Minibinder mutants against a glutathione S-transferase family protein

The target was a glutathione S-transferase family protein from Pseudomonadota.

Target sequence: MEPVLFYGVPQGCSFGSIVALEWLGKPYRLCRMEMMEQPWDARFAKVNPRFKTPALLTEDDETLSESLAILLHAASRNPEHPLGVRHGSAEADRLHQMLSYLVSDFFAAFNPLWVLYDGAAGIGPLADKGVDASHQELLLTVARTDIAEQCAYLDGLLADRQWLLGERSVADAYLAGVGRWVAYHNRNYGLFELEGAYQNLAGYLRRLDDDPAVQFARAIERGEQPVGQGHFKGHVSLRELESRLVA

The starting design was a helical minibinder of 90 residues: MDKEEYRKFIKDLMERAKEIYKKYKNNDEYDEEIYKKAKEEVRELMKELKKYMKDNGIDFDFDDDDEQFDLFMFYFSLVRLYLEIKSLER

The two are predicted to dock like this:
């Protein structure tokens, strides 16, 4: 049976998994989850009891959640593909290391901004304390410092290569998604000049924007009907998948 | 989109979200009905926000509008609030 990726919209962590599936060139299907249409269908608990995306129903009818796990699964199940890694290999270790960094350091660097937004809305951990100008500047200083450190690291890494690991990998697919947050938050908060300060990273992200798989994933997020490279076999619903979702 | 109308709309939703958050966070004893009511109230805020977006032709494309960014961040805040309330149910 074809694997099914459950992807969340709007713009979320699932983007990189869509890009990776397109690059892998094997048949797959998508199940769209609207984050704004709460509550989700209760059957989703069989896919991921935490009610989060991305999630994957594998070819073997096993369920898997977390972007890192899904991307590593996809790469390890396709060891002969250029994006693939052989289980237990040095290449698999380097992929693990890079994906772990992107999740733990790069993606996490944006956390103070989410805390700030929740606090401004009067909810979350800062709700009872309020967010005045000094608190806002402190959170922005932390976020600016952490995000700049990650951008500088990635910029330096990309100075002499086109891909994070030298060759294209599923780590590049992940960064194609979450890397959008650098420019977006920078525009909103004026954190730094991306094109001036991080020219290699900026160029890398622009090259990804022209990638057919990235364009396909953007169209999917927008709710359009892209064809892609012929590997996407169409959307399915949770109801259509019920016989594959064992308790 | 009328910027003054937008700001008033968002401010109203934020104040209501704040009151919902306070109600269930100030509950020293577990009361299932408090969490059920809080979840329903958050769903109503989500529905109002979604309707506003539909009525104004706003989609979730982050490309070029700072006000769309703020709107998305607030919607994500509401989703996180809903999920937090759900996780506290026994």
């Amino acid at each position: 049976m074809e694997p099914v990726l459950f992807y969340g919209v709007p713009q979320g962590c699932s983007f990189g998994s869509i890009v990776a599936l397109e690059w892998l060139g094997k048949p797959y299907r998508l199940c769209r989850m609207e984050m704004m249409e709460q509550p989700w269908d209760a059957r989703f608990a069989k896919v991921n009891p935490r009610f989060k995306t991305p999630a994957l129903l594998t070819e073997d009818d096993e369920t898997l959640s977390e972007s890192l796990a899904i991307l590593l699964h996809a790469a390890s199940r396709n060891p002969e593909h250029p994006l693939g890694v052989r289980h237990g290999s040095a290449e698999a270790d380097r992929l693990h290391q890079m994906l772990s960094y992107l999740v733990s350091d790069f993606f996490a660097a944006f956390n103070p901004l989410w805390v700030l937004y929740d606090g401004a809305a009067g909810i979350g951990p800062l709700a009872d304390k309020g967010v005045d100008a000094s608190h806002q500047e402190l959170l922005l200083t932390v976020a600016r410092t952490d995000i700049a450190e990650q951008c500088a690291y990635l910029d330096g890494l990309l100075a002499d290569r086109q891909w994070l690991l030298g060759e294209r990998s599923v780590a590049d697919a992940y960064l194609a998604g979450v890397g959008r947050w650098v420019a977006y938050h920078n525009r909103n908060y004026g954190l730094f000049e991306l094109e001036g300060a991080y020219q290699n990273l900026a160029g890398y992200l622009r090259r990804l924007d022209d990638d057919p798989a990235v364009q396909f994933a953007r169209a999917i997020e927008r709710g359009e009907q892209p064809v892609g490279q012929g590997h996407f076999k169409g959307h399915v619903s949770l109801r259509e998948l019920e016989s594959r979702l064992v308790a | 989109m009328d910027k003054e109308e937008y700001r008033k709309f968002i401010k109203d939703l934020m104040e209501r979200a704040k009151e919902i958050y306070k109600k269930y966070k100030n509950n020293d004893e577990y009361d299932e009905e408090i969490y059920k009511k809080a979840k329903e109230e958050v769903r109503e805020l989500m529905k109002e926000l979604k309707k506003y977006m539909k009525d104004n032709g706003i989609d979730f494309d982050f490309d070029d509008d700072d006000e769309q960014f703020d709107l998305f961040m607030f919607y994500f805040s509401l989703v996180r609030l809903y999920l937090e309330i759900k996780s506290l149910e026994r």

The site included target loops around Pro10 and Met35 to Pro39, a helix and loop from Trp114 to Ala127, and a helix bearing Tyr184 and Arg187. All structures and binding outcomes were computed, not measured. Each mutant was compared with the template, the best design up to that point. Mutations always refer to the binder.

1. L81F was predicted to bind better and became the template. On helix 3, both side chains lay against target Ile123, but the larger ring may have covered this hydrophobic residue more fully. Binder Leu49 and Lys50 also gained contact with target Met36.

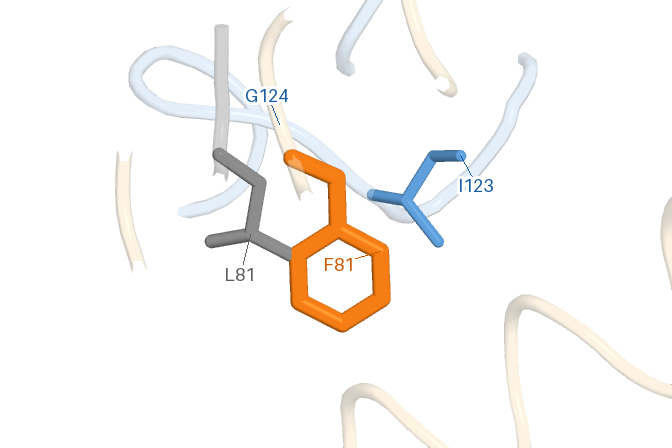
L81F near target Ile123 and Gly124, with the old side chain gray, the new one orange and target residues blue. Here and below, any dashes link polar atoms that lie close in one sampled model; the description keeps to bonds found in a majority of the models.

2. R80H ranked worse and was dropped. Arg80, on helix 3, had formed a salt bridge with target Asp118 and touched Pro125. Histidine only grazed target Trp114 and Asp118, probably being too short and too weakly charged to replace arginine.

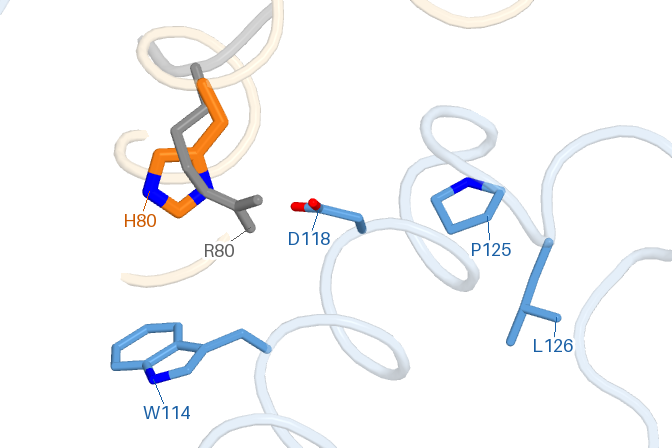
R80H with target Trp114, Asp118, Pro125 and Leu126.

3. K50N scored level with the template and was not kept. This helix 2 position lost its salt bridges to target Glu34 and Glu37 but still touched Met36. Binder Lys54 picked up Glu37, which may have compensated.

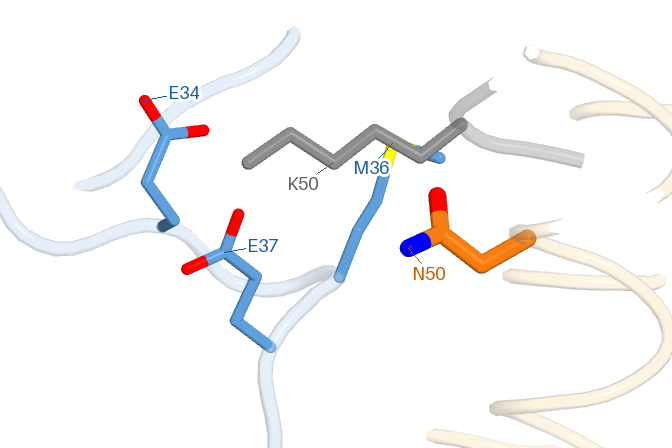
K50N with target Glu34, Met36 and Glu37.

4. K18R + S87D was predicted to strengthen binding, and both were carried forward. On helix 1, Lys18 had simply rested against target Gly122. Arginine kept that contact and added hydrogen bonds to the backbone of target Ala120 and Ala121, a good use of its several donor groups. Position 87, on helix 3, had no consistent contact either way. Arg18 was thus the likelier contributor, though it was not tested alone.

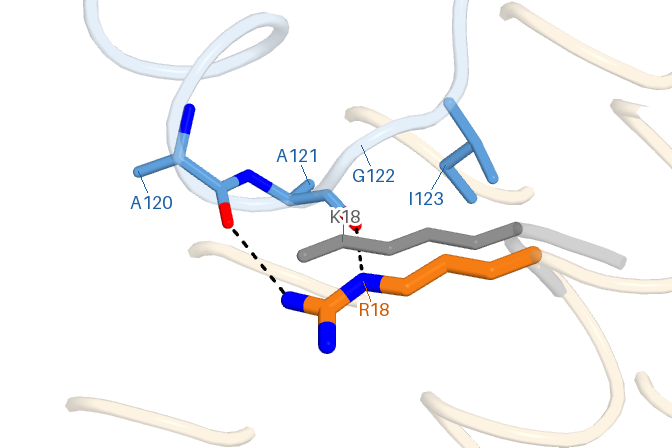
K18R beside target Ala120 to Ile123.

5. I34L + D64G + E89I scored below the template and was discarded. Positions 34 and 89 made no lasting target contact before or after. In the binder's loop, Asp64 had hydrogen-bonded to target Arg187 through backbone, whereas glycine only brushed it. Binder Phe62 gained such a bond, while Arg18 lost its bond to target Ala121. These shifts did not single out a cause.

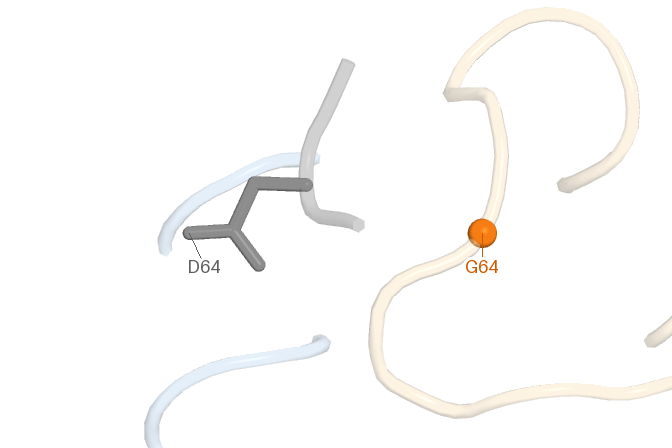
D64G, with the old binder laid onto the new pose and no target residue close enough to draw.

6. F81L + Y82K + L83F ranked far worse and was rejected. No reliable binding pose emerged, so the new contacts were unknown. In the template's helix 3, Phe81 had met target Ile123, Tyr82 had lain against Gln38, and Leu83 had skimmed Gln38. Removing neighboring aromatic contacts may have loosened the helix's hold, but the mutations could not be separated.

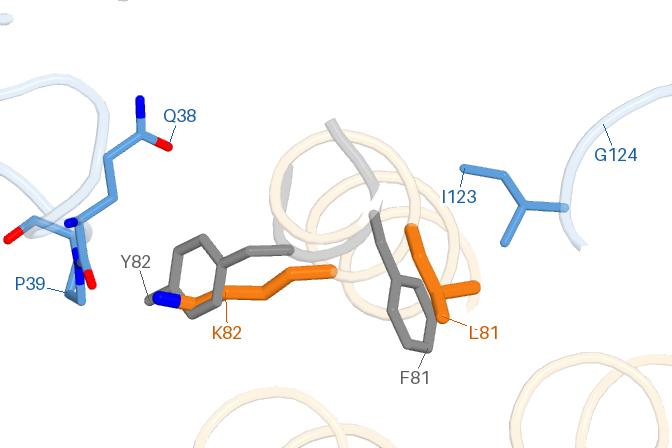
Y82K and F81L with target Gln38, Pro39, Ile123 and Gly124.

7. Y21F + F81L was predicted to bind much more weakly, and the template stood. Phe21, on helix 1, touched target Ile123 and Ala127 as tyrosine had, and Leu81 still reached Ile123. Nearby, however, binder Ala17 lost Ile123, and Arg18 lost its bonds to target Ala120 and Ala121. Reversing L81F plausibly contributed, while the cost of removing the tyrosine hydroxyl remained unclear.

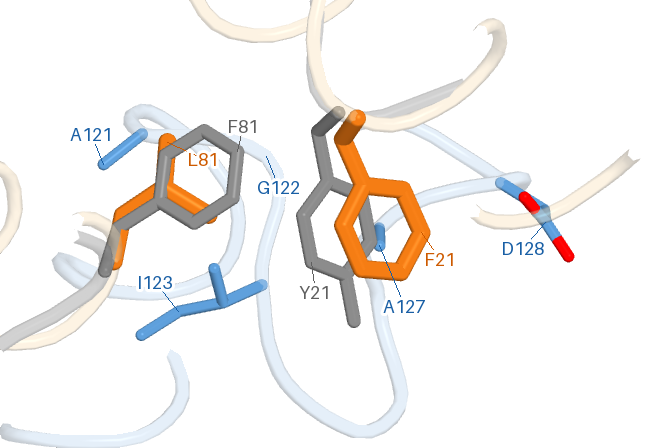
Y21F and F81L near target Ala121, Ile123 and Ala127, with the old binder laid onto the new pose.

8. A17Y + K50T + M73V scored far below the template and was set aside. On helix 3, Met73 had reached target Trp114, Tyr117 and Trp181; the shorter, branched valine missed Trp181. Thr50 lost the salt bridges to target Glu34 and Glu37 and scarcely reached Met36. Tyr17, on helix 1, touched target Ile123 as alanine had, but neighboring binder contacts with Ala120 and Ala127 disappeared. Since K50N had been tolerated, poorer filling at 73 or crowding at 17 seemed likelier causes than lost charge alone.

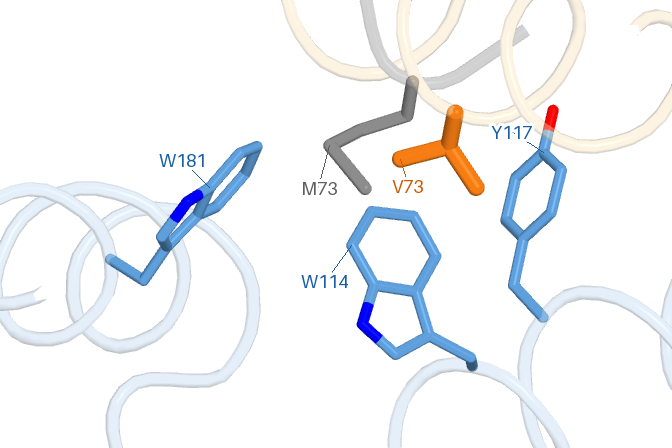
M73V with target Trp114, Tyr117 and Trp181.

9. D61Q + F81H ranked much worse and was not retained. The complex could not be modelled with confidence. Asp61, in the loop, had formed salt bridges with target Arg218 and Arg222, which neutral glutamine cannot make. Histidine also put a more polar ring where Phe81 had met target Ile123. Either change could have been responsible.

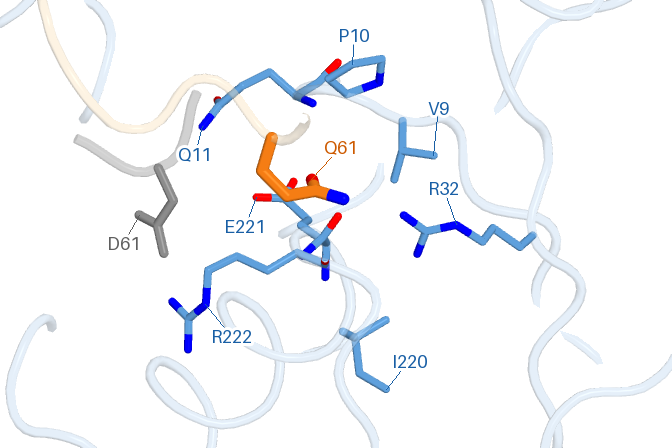
D61Q near target Gln11, Arg32 and Arg222, with the mutant laid onto the earlier design's pose.

10. M14S + A17T was predicted to bind more tightly and became the template. On helix 1, Met14 had made only glancing contact with target Ala120 and Ala121, and Ala17 had touched Ile123. The pose shifted, and both new residues settled against Ala121. Binder Arg18 moved its hydrogen bonding to the backbone of target Ala127, and Tyr21 gained Gly124. Compact side chains may have let the helix seat better against this stretch of small residues.

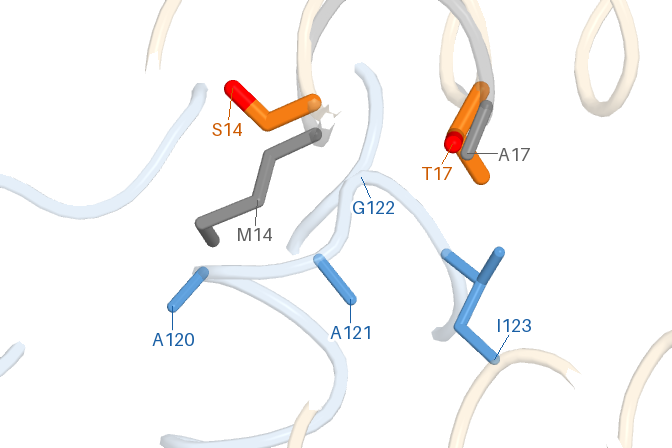
A17T and M14S beside target Ala120 to Ile123, with the old binder laid onto the new pose.

11. R43L + F76M + V79L ranked better, and all were adopted. On helix 2, Leu43 kept arginine's contact with target Pro39 and added Gln38. On helix 3, Met76 lay against target Met35 as phenylalanine had, while Leu79 kept Gln38 but gave up Met35. The binder also gained a backbone hydrogen bond from Phe60 to target Gln11, another from Asp63 to Arg187, and a salt bridge from Asp66 to Arg187. Aliphatic side chains seemed to suit this patch, although no single mutation could be credited.

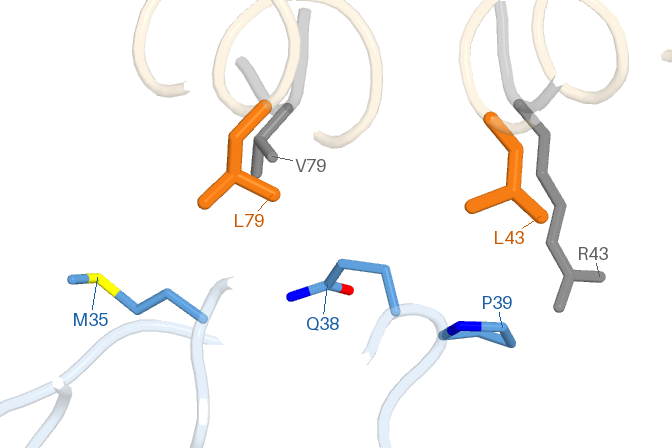
V79L and R43L with target Met35, Gln38 and Pro39.

12. I10L + D59K + D64G ranked about the same and was not kept. Positions 10, on helix 1, and 59, in the loop, stayed out of regular contact, and position 64 only grazed target Arg187 with either residue. The backbone bonds from binder Phe60 and Asp63 disappeared, perhaps offset by new contacts with target Arg180, Tyr184 and Tyr189.

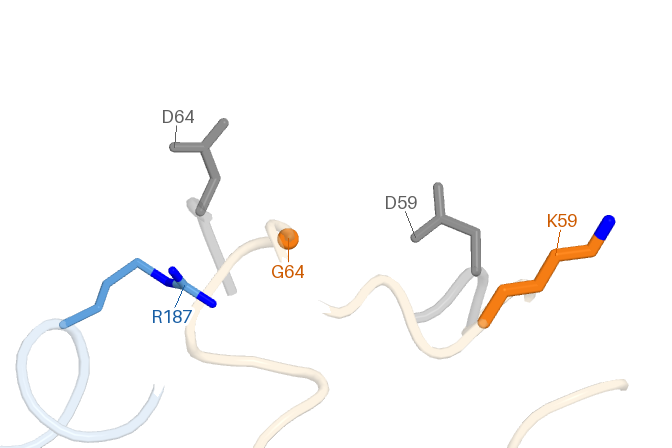
D64G and D59K with target Arg187, the old binder laid onto the new pose.

13. K50E + Y75L was predicted to bind far worse and was dropped. It yielded no trustworthy pose. Lys50 had paired with target Glu37, so glutamate there could have brought repulsion that the neutral asparagine avoided. Tyr75, on helix 3, had touched target Met36 and hydrogen-bonded to the backbone of Met35, a bond that leucine's side chain cannot form. Their separate costs were unknown.

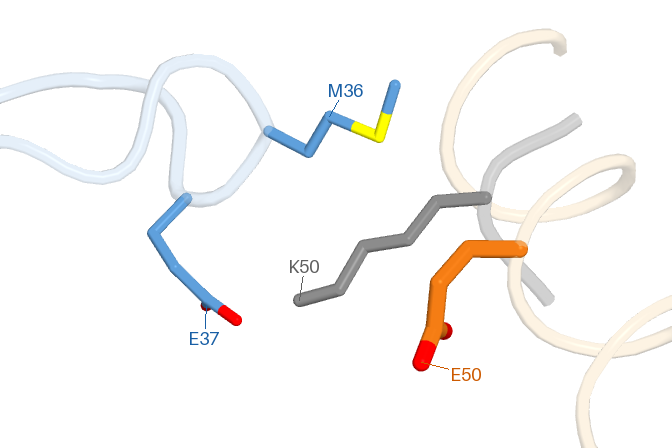
K50E with target Met36 and Glu37, the mutant laid onto the earlier design's pose.

14. D64G alone left predicted binding essentially unchanged, and the template was retained. Glycine made a backbone hydrogen bond to target Arg187, which aspartate had hardly touched, while binder Asp63 lost its own. The loop apparently traded one contact for another.

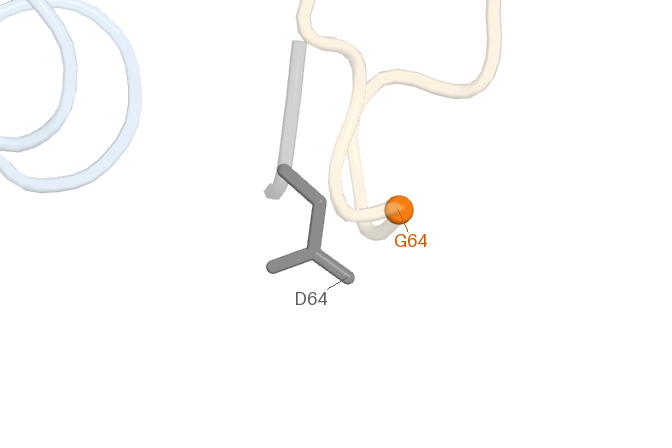
D64G, with the old binder laid onto the new pose and no target residue within drawing range.

15. E19K + I34L + D64G scored on a par with the template and was not adopted. Positions 19 and 34, on helices 1 and 2, made no persistent contact, and position 64 remained marginal to target Arg187. Binder Lys22 gained a salt bridge with target Asp128, while Asp66 lost its bridge to Arg187. Tolerance of I34L and D64G here cast suspicion on E89I in mutant 5, though the templates differed.

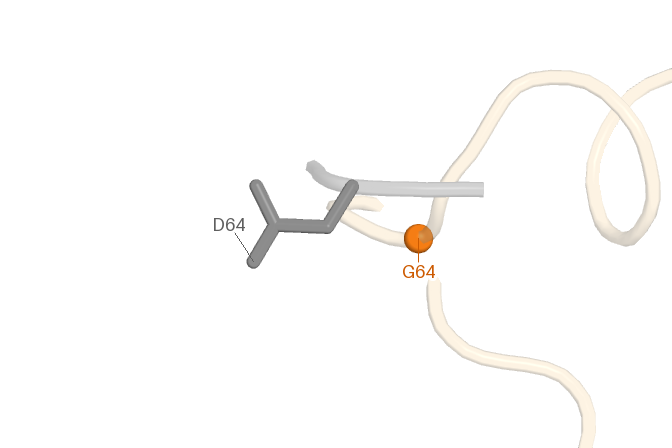
D64G, with the old binder laid onto the new pose and no target residue near enough to show.

Mutant 11 was the best design, combining L81F + K18R + S87D + M14S + A17T + R43L + F76M + V79L. It ranked far above the start and had a confidently predicted interface.

Final sequence: MDKEEYRKFIKDLSERTREIYKKYKNNDEYDEEIYKKAKEEVLELMKELKKYMKDNGIDFDFDDDDEQFDLFMFYMSLLRFYLEIKDLER

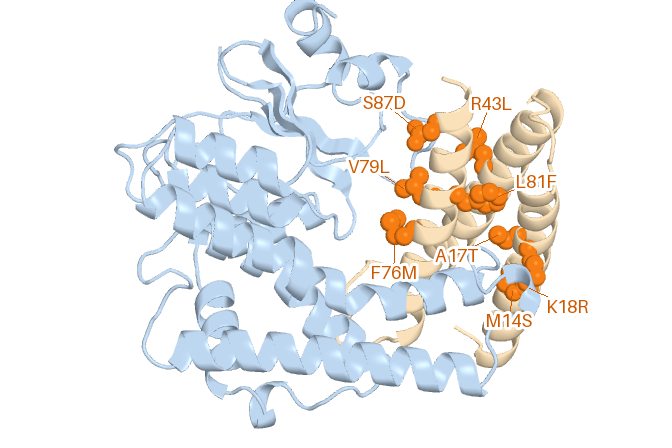
The final complex, with the target pale blue, the binder pale orange and side chains that differ from the start as orange spheres.

The predictions favored a binder with Phe81 against target Ile123 and a long, positive Arg80 at target Asp118, the preferences best supported by single mutations. Grouped mutations favored compact residues at 14 and 17 beside target Ala121, arginine at 18 for backbone hydrogen bonds, and aliphatic residues at 43, 76 and 79 along target Met35 to Pro39. The final model also placed binder Phe69, Phe72 and Met73 on the aromatic surface around target Trp181, Tyr21 and Tyr75 within hydrogen-bonding reach of target backbone, and Asp66 and Asp87 opposite target Arg187 and Arg50.

The predictions argued against histidine at 80 and leucine at 81. Less certainly, they disfavored a polar ring at 81, bulk at 17, a short side chain at 73, negative charge at 50, and loss of Asp61, Tyr21, Tyr75 or Tyr82. Asparagine at 50 and glycine at 64 were tolerated but offered no predicted gain.